# Recognition of a FeoA-like domain by a minibinder

The surface covered by the binder comprised an exposed β-strand edge, the helices beside it and nearby acidic loops. It belonged to a ferrous iron transporter FeoA-like domain-containing protein from Erysipelotrichales. All structures and binding outcomes described here were computed, and none came from an experiment.

Target sequence: MKLVDGLEDKEYIIKTIDTDDEEMKSFLFTLGCYEGEPITIISRLKGGCVVSIKDSRYNIDNALASIINV

Starting binder, 85 residues: NNLKEEKEEKEILKQLKEATLALLKAGGKYMIIINHPSKKLYEAAKKLGFKTDRIKLSKSPEGEYIYIINVTNLSEKAKEWLKQQ

Modelled complex:
Amino acid sequence: MKLVDGLEDKEYIIKTIDTDDEEMKSFLFTLGCYEGEPITIISRLKGGCVVSIKDSRYNIDNALASIINV
Amino acid sequence: NNLKEEKEEKEILKQLKEATLALLKAGGKYMIIINHPSKKLYEAAKKLGFKTDRIKLSKSPEGEYIYIINVTNLSEKAKEWLKQQ
């Protein structure tokens, strides 16, 4: 499923990231956003969500949340 | 149309405030934006004095970016704006 459709306060495991862009892959890797890593939705907003990855928190937009398969 | 633009800007500012407050409440530092409607959010944050950055996507034919908005070192302008209702 896509992370954008996920539930608050549920831990998901990242399966795949839908991008072939090396800059995107490299950037997401620096956040810990890669295959096998846990990701949790802390809160949902109209245009995105706050997520927790490796105990760091980011607000990501719906487009980014739509390329993360969990 | 100035009315359409004013309504759109007001909604963008509302989204920016809600996202900033939610991120600060969670103890986070960055908003990360990769979609074109969200570019207006990035531009609004920059105009309000947020620290911003961007990373060019090499596969993008028209120079699409990852937009990064930092909420951890807010300017006085941005802090004052956040206090407004």
């Amino acid at each position: 499923m896509k992370l954008v459709d996920g539930l608050e306060d549920k831990e998901y495991i990242i399966k795949t990231i839908d991008t072939d862009d090396e800059e995107m892959k490299s950037f997401l890797f620096t956040l810990g956003c890669y295959e096998g890593e846990p990701i949790t939705i802390i809160s949902r907003l109209k245009g995105g969500c706050v997520v927790s990855i490796k105990d760091s928190r980011y607000n990501i937009d719906n487009a980014l949340a739509s390329i993360i398969n969990v | 149309n100035n009315l359409k633009e004013e309504k759109e800007e007001k909604e963008i500012l509302k989204q920016l405030k809600e996202a900033t407050l939610a991120l600060l409440k969670a103890g986070g530092k960055y908003m990360i934006i990769i979609n074109h409607p969200s570019k207006k959010l990035y531009e609004a944050a920059k105009k309000l004095g947020f620290k911003t950055d961007r990373i060019k996507l090499s596969k993008s034919p028209e120079g699409e970016y990852i937009y990064i908005i930092n909420v951890t070192n807010l300017s006085e302008k941005a802090k004052e704006w956040l206090k407004q209702q």

The binder's first strand paired with target Asn59 and Asp61, its first helix lay across target Leu45 and Arg57, and a loop reached target Asp21. Each design was compared with the parent sequence, the best found up to that point. Residues are the binder's unless assigned to the target.

## 1. L23A/Y30Q/K56F/K59R

These substitutions were predicted to destabilize the complex severely. Helix residue Leu23 had covered target Arg57, Tyr58 and Asn59, whereas alanine only grazed target Val50. Gln30 paired with target Arg57 instead of Asn59, and Ile32 lost target Phe27 and Leu64, suggesting that the strand had slipped.

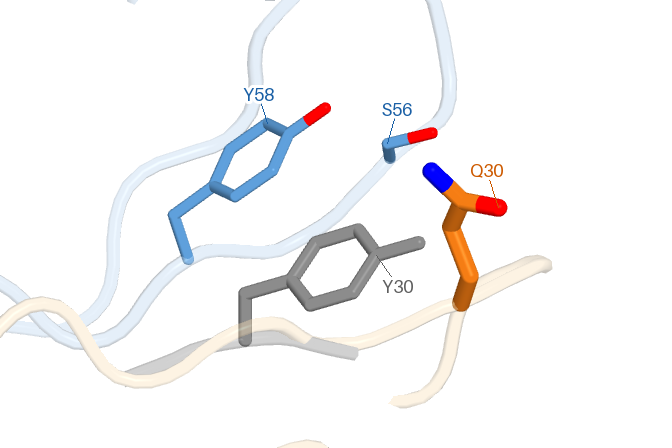
Y30Q near target Ser56 and Tyr58, with the old binder laid onto the new pose; old side chains are gray, new ones orange and target residues blue. The close-ups each come from a single predicted structure, whose polar contacts are dashed; the text follows the consensus of the predictions, so the two can differ.

## 2. A19E/K29L/I34N/I55A

The modelled interaction got weaker. Strand residue Ile34 had rested against target Met24, Ala63 and Leu64, but polar asparagine kept only the backbone hydrogen bond to target Asp61. Ala55 left target Phe27. These nonpolar losses may have outweighed a new hydrogen bond from Glu19 to target Asn59.

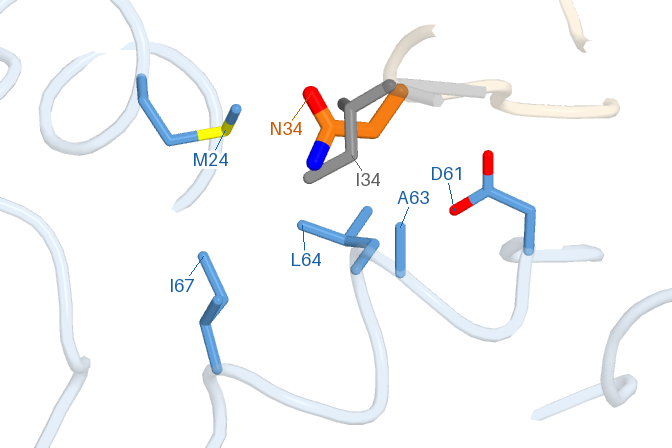
I34N with target Met24, Asp61, Ala63 and Leu64.

## 3. E18S/L57G

This pair was predicted to be very harmful. Position 18 hardly reached the target with either side chain, while glycine removed the loop leucine that had leaned on target Asp21 and Met24. Lost packing and a more flexible loop were the likelier causes.

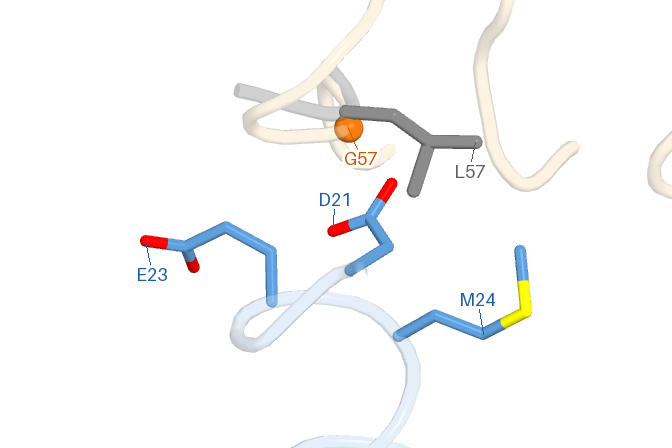
L57G beside target Asp21, Glu23 and Met24.

## 4. A26D/G28D/I34L/I55W

The modelled interaction became far weaker, and no reliable binding arrangement emerged. Ala26 had sat against target Arg57, Ile34 against target Met24 and Leu64, and Ile55 against target Phe27. Added charge or altered shape could have disturbed any of these sites.

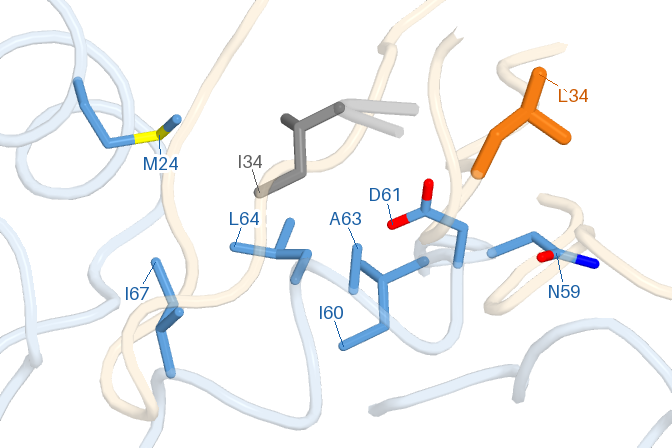
I34L laid onto the earlier pose, near target Met24, Ala63 and Leu64.

## 5. L23I/M31E/I32K/S60N

Strong destabilization was predicted, again without a dependable placement of the binder. Ile32 had occupied a hydrophobic patch formed by target Phe27, Leu31, Tyr58 and Leu64. Burying lysine there would probably be costly, although the other substitutions may have contributed.

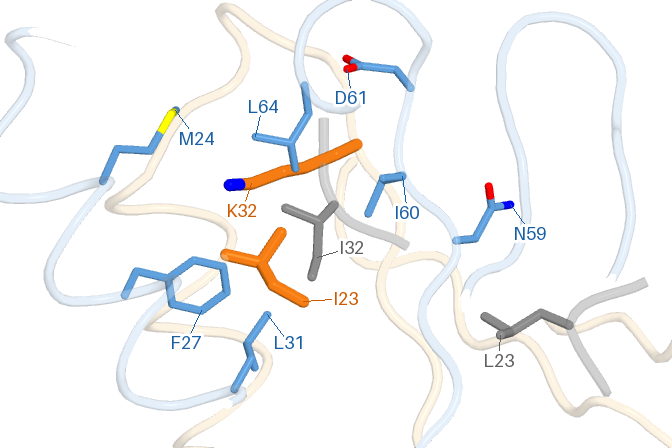
I32K and L23I, with target Phe27, Leu31, Asn59 and Leu64.

## 6. A19R/L23N/S58H/K59Y

Together, these were predicted to be harmful. Arg19 reached much farther than alanine, hydrogen-bonding to target Gly47 and Asn59, and the altered loop kept its backbone bonds to target Asp21. Asn23, however, lost leucine's contacts with target Arg57 and Tyr58, a loss the new polar bonds perhaps could not repay.

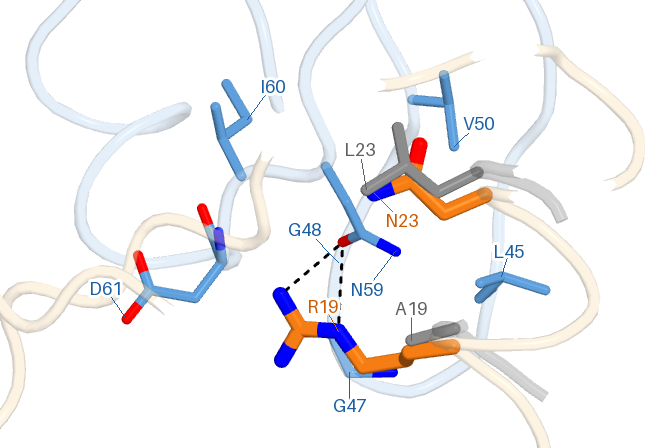
A19R and L23N near target Leu45, Gly47 and Asn59.

## 7. A19S/I55W

The modelled interaction weakened sharply. Ser19 gained a backbone hydrogen bond to target Asn59, and Trp55 met target Phe27 as isoleucine had. Asn35 lost touch with target Ala63, but the contacts did little to explain so large a decline.

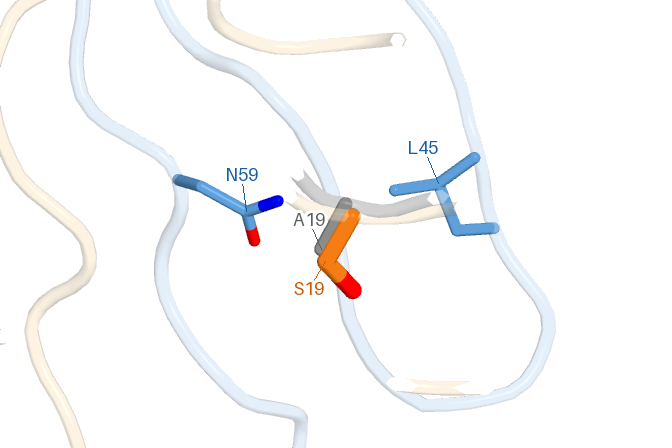
A19S beside target Leu45 and Asn59.

## 8. Y30K/M31R/I34V/N35I

The modelled interaction got stronger, and this design became the parent sequence. The binder's strand shifted register, changing which residues faced each other. Val34 took over Ile32's backbone bonds to target Asn59 and Asp61 and its contacts with target Phe27 and Leu64.

Lys30 paired with target Arg57 rather than Asn59, and Lys29 with target Asp55, while Arg31 and Ile35 made only glancing contact. The extended pairing plausibly helped, though no single substitution could be credited.

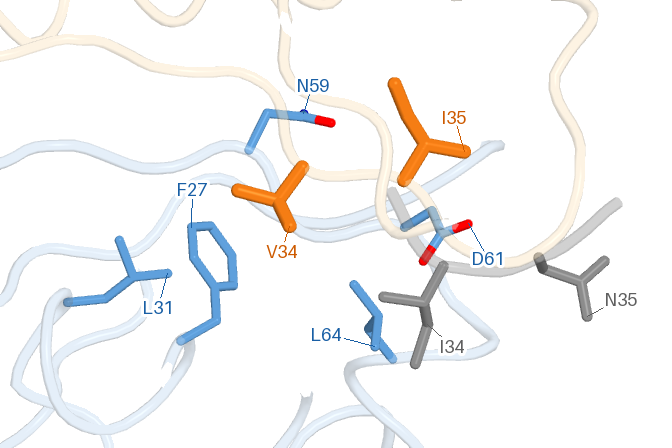
I34V and N35I near target Phe27, Asn59, Asp61 and Leu64, with the old binder laid onto the new pose.

## 9. A22Y/I32E/V34N/I55F

This combination was predicted to destabilize the complex greatly. Glu32 gave up isoleucine's backbone pairing and its contact with target Tyr58, and Asn34 abandoned target Phe27 and Leu64. Tyr22 added contact with target Ser43 and Phe55 stayed against target Phe27, so the newly polar strand seemed the main liability.

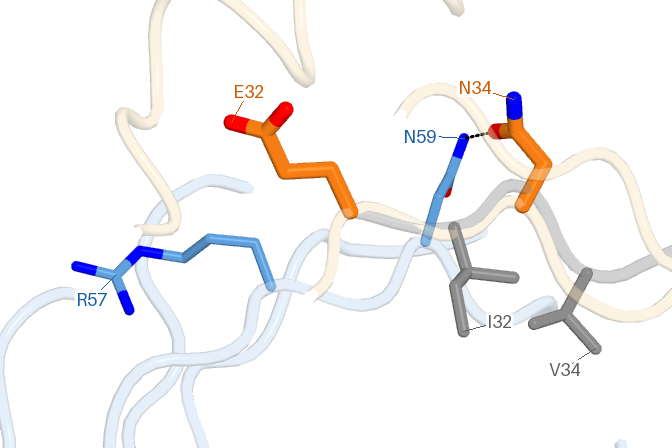
V34N and I32E near target Arg57 and Asn59, with the old binder laid onto the new pose.

## 10. V34I/I35L

These substitutions were predicted to stabilize the complex and were carried into the new parent sequence. The strand shifted again, leaving Ile34 against target Asn59. Position 35, previously marginal, now paired with that residue's backbone and set its leucine among target Phe27, Leu31, Ile60 and Leu64.

Arg31 also gained a hydrogen bond to the backbone of target Thr30. Fuller occupation of the hydrophobic patch was a reasonable explanation, although neither substitution was tried alone.

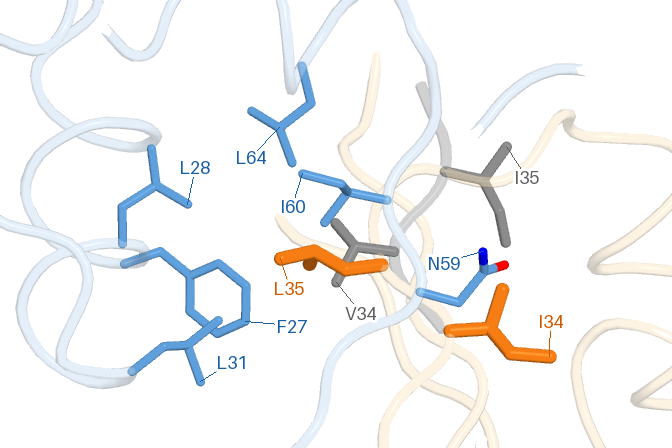
I35L and V34I near target Phe27, Leu31, Ile60 and Leu64, with the old binder laid onto the new pose.

## 11. I33N/I66A

A far weaker interaction was modelled. Asn33 preserved isoleucine's backbone pairing and contact with target Tyr58. Ala66, in the third strand, lost target Phe27 and scarcely reached target Met24, while Leu35 lost target Leu64. Thinner cover of the patch may have been responsible.

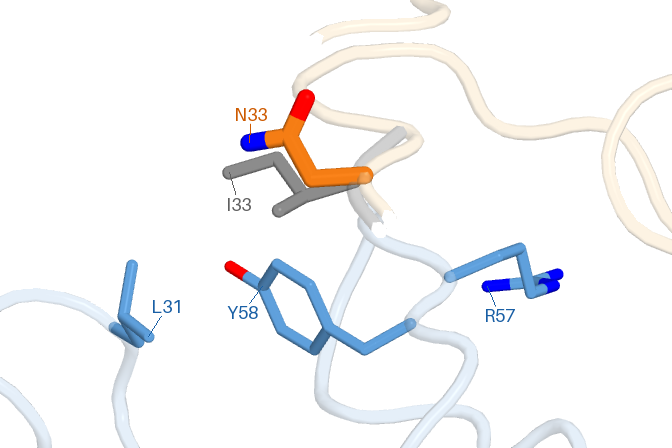
I33N with target Leu31, Arg57 and Tyr58.

## 12. E18Q/L23P/A26M/K56Q

The predicted effect was severely harmful. Of Leu23's partners, proline retained only target Val50, and it probably strained the helix, since it cannot donate a backbone hydrogen bond. Met26 reached target Ile42 but lost alanine's backbone bond to target Arg57.

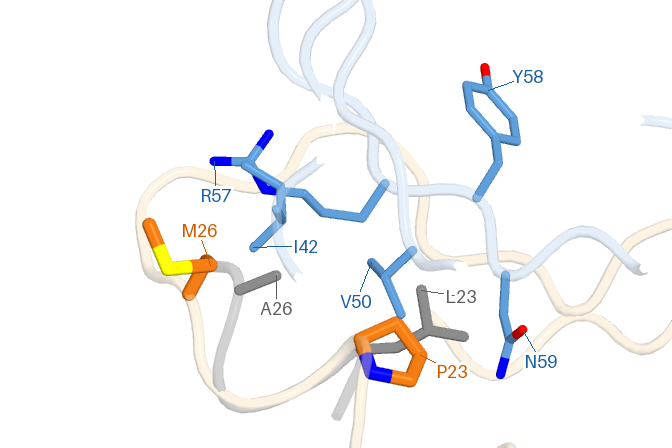
L23P and A26M near target Ile42, Val50, Arg57 and Asn59.

## 13. L23V/A26E

The pair was predicted to destabilize the complex markedly. Val23 kept leucine's partners, though valine generally suits helices less well. Glu26 touched target Ile42 and Arg57 but formed no salt bridge and lost the backbone bond, suggesting that a larger residue fitted poorly here.

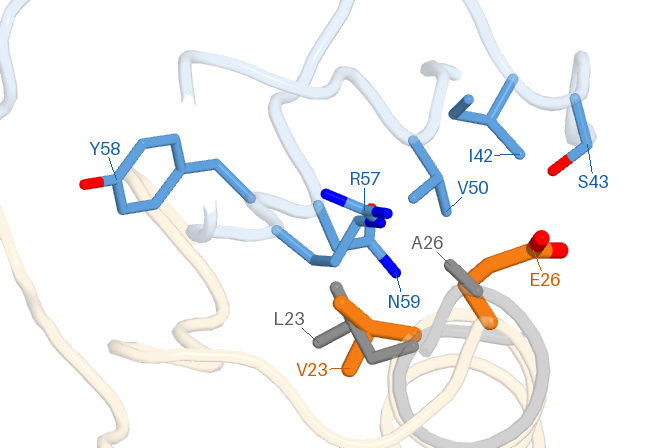
L23V and A26E with target Ile42, Val50, Arg57 and Tyr58.

## 14. G28L/L35M

The modelled interaction got much weaker. Met35 lay against target Asp61, outside the patch that leucine had filled, and Lys29 and Lys30 lost their backbone bonds to target Asp55. Leu28 made no lasting contact, but replacing glycine may have reshaped the loop, so either substitution could have displaced the strand.

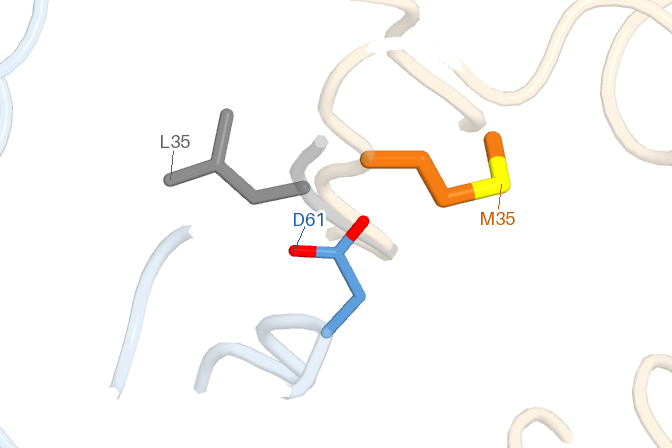
L35M beside target Asp61, with the old binder laid onto the new pose.

## 15. E18F/R31Y

Considerable harm was predicted. Phe18 gained contact with target Leu45, and Tyr31 kept the backbone bonds to target Ser56 and Arg57. However, it lost arginine's hydrogen bond to target Thr30 and contact with target Leu31, which may have anchored this end of the strand.

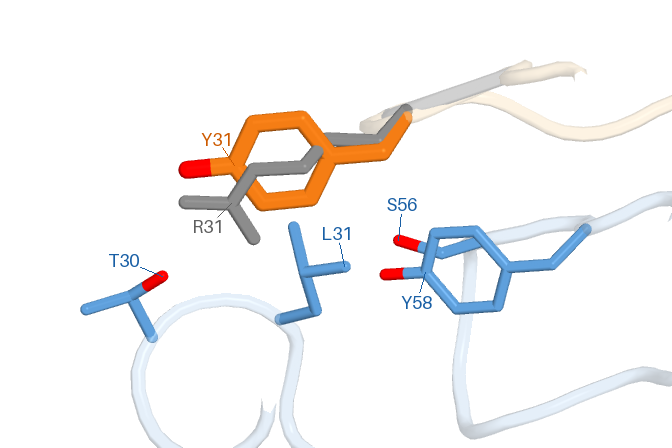
R31Y near target Thr30, Leu31, Ser56 and Tyr58.

## 16. E18D/A26I/I55V/S58V

The modelled interaction became substantially weaker. Ile26 added contacts with target Ile42 and Val50 but lost the backbone bond to target Arg57, again suggesting crowding. Val58, lacking serine's hydroxyl, lost the side-chain hydrogen bonds to target Asp21 and Glu22, while Val55 still met target Phe27.

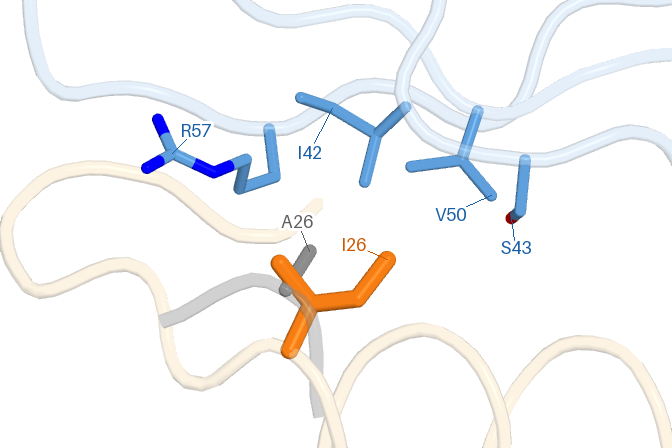
A26I with target Ile42, Val50 and Arg57.

## What the target favored

Design 10 was the best overall, with a confidently modelled interface and much stronger predicted binding than the starting binder. Its net substitutions were Y30K/M31R/N35L, position 34 having returned to isoleucine.

Final sequence: NNLKEEKEEKEILKQLKEATLALLKAGGKKRIIILHPSKKLYEAAKKLGFKTDRIKLSKSPEGEYIYIINVTNLSEKAKEWLKQQ

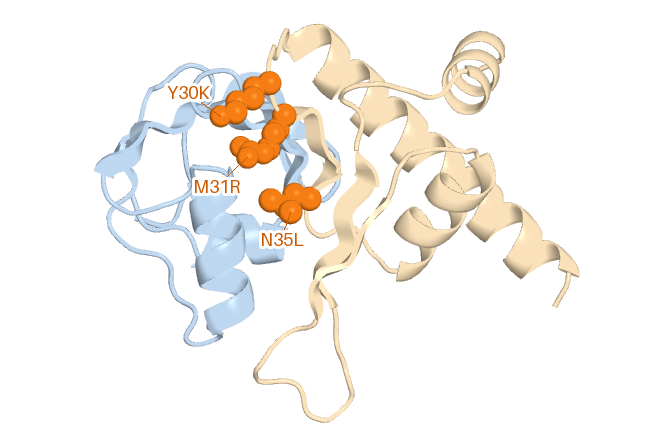
The final complex, with the target pale blue, the binder pale orange and side chains differing from the start as orange spheres.

The predictions favored a binder strand paired along target Asp55 to Asn59, with a branched aliphatic side chain in the patch around target Phe27 and Leu64. Ile32, Val34 and finally Leu35 filled that role as the register moved. Ile55, Leu57, Ile66 and Ile68 supplied further nonpolar cover over target Met24 and Phe27.

In the helix, the models favored leucine at 23, against target Val50 and Tyr58, and a small alanine at 26, close to target Arg57. The preferred polar anchors were Arg31, bonded to the backbone of target Thr30, and Ser58, at the target's acidic loop.

Because substitutions always came in groups, these preferences remained inferences. The predictions argued against polar residues in the hydrophobic patch, trimming Leu23, Leu57 or Ile66, enlarging Ala26, and trading nonpolar packing for peripheral hydrogen bonds.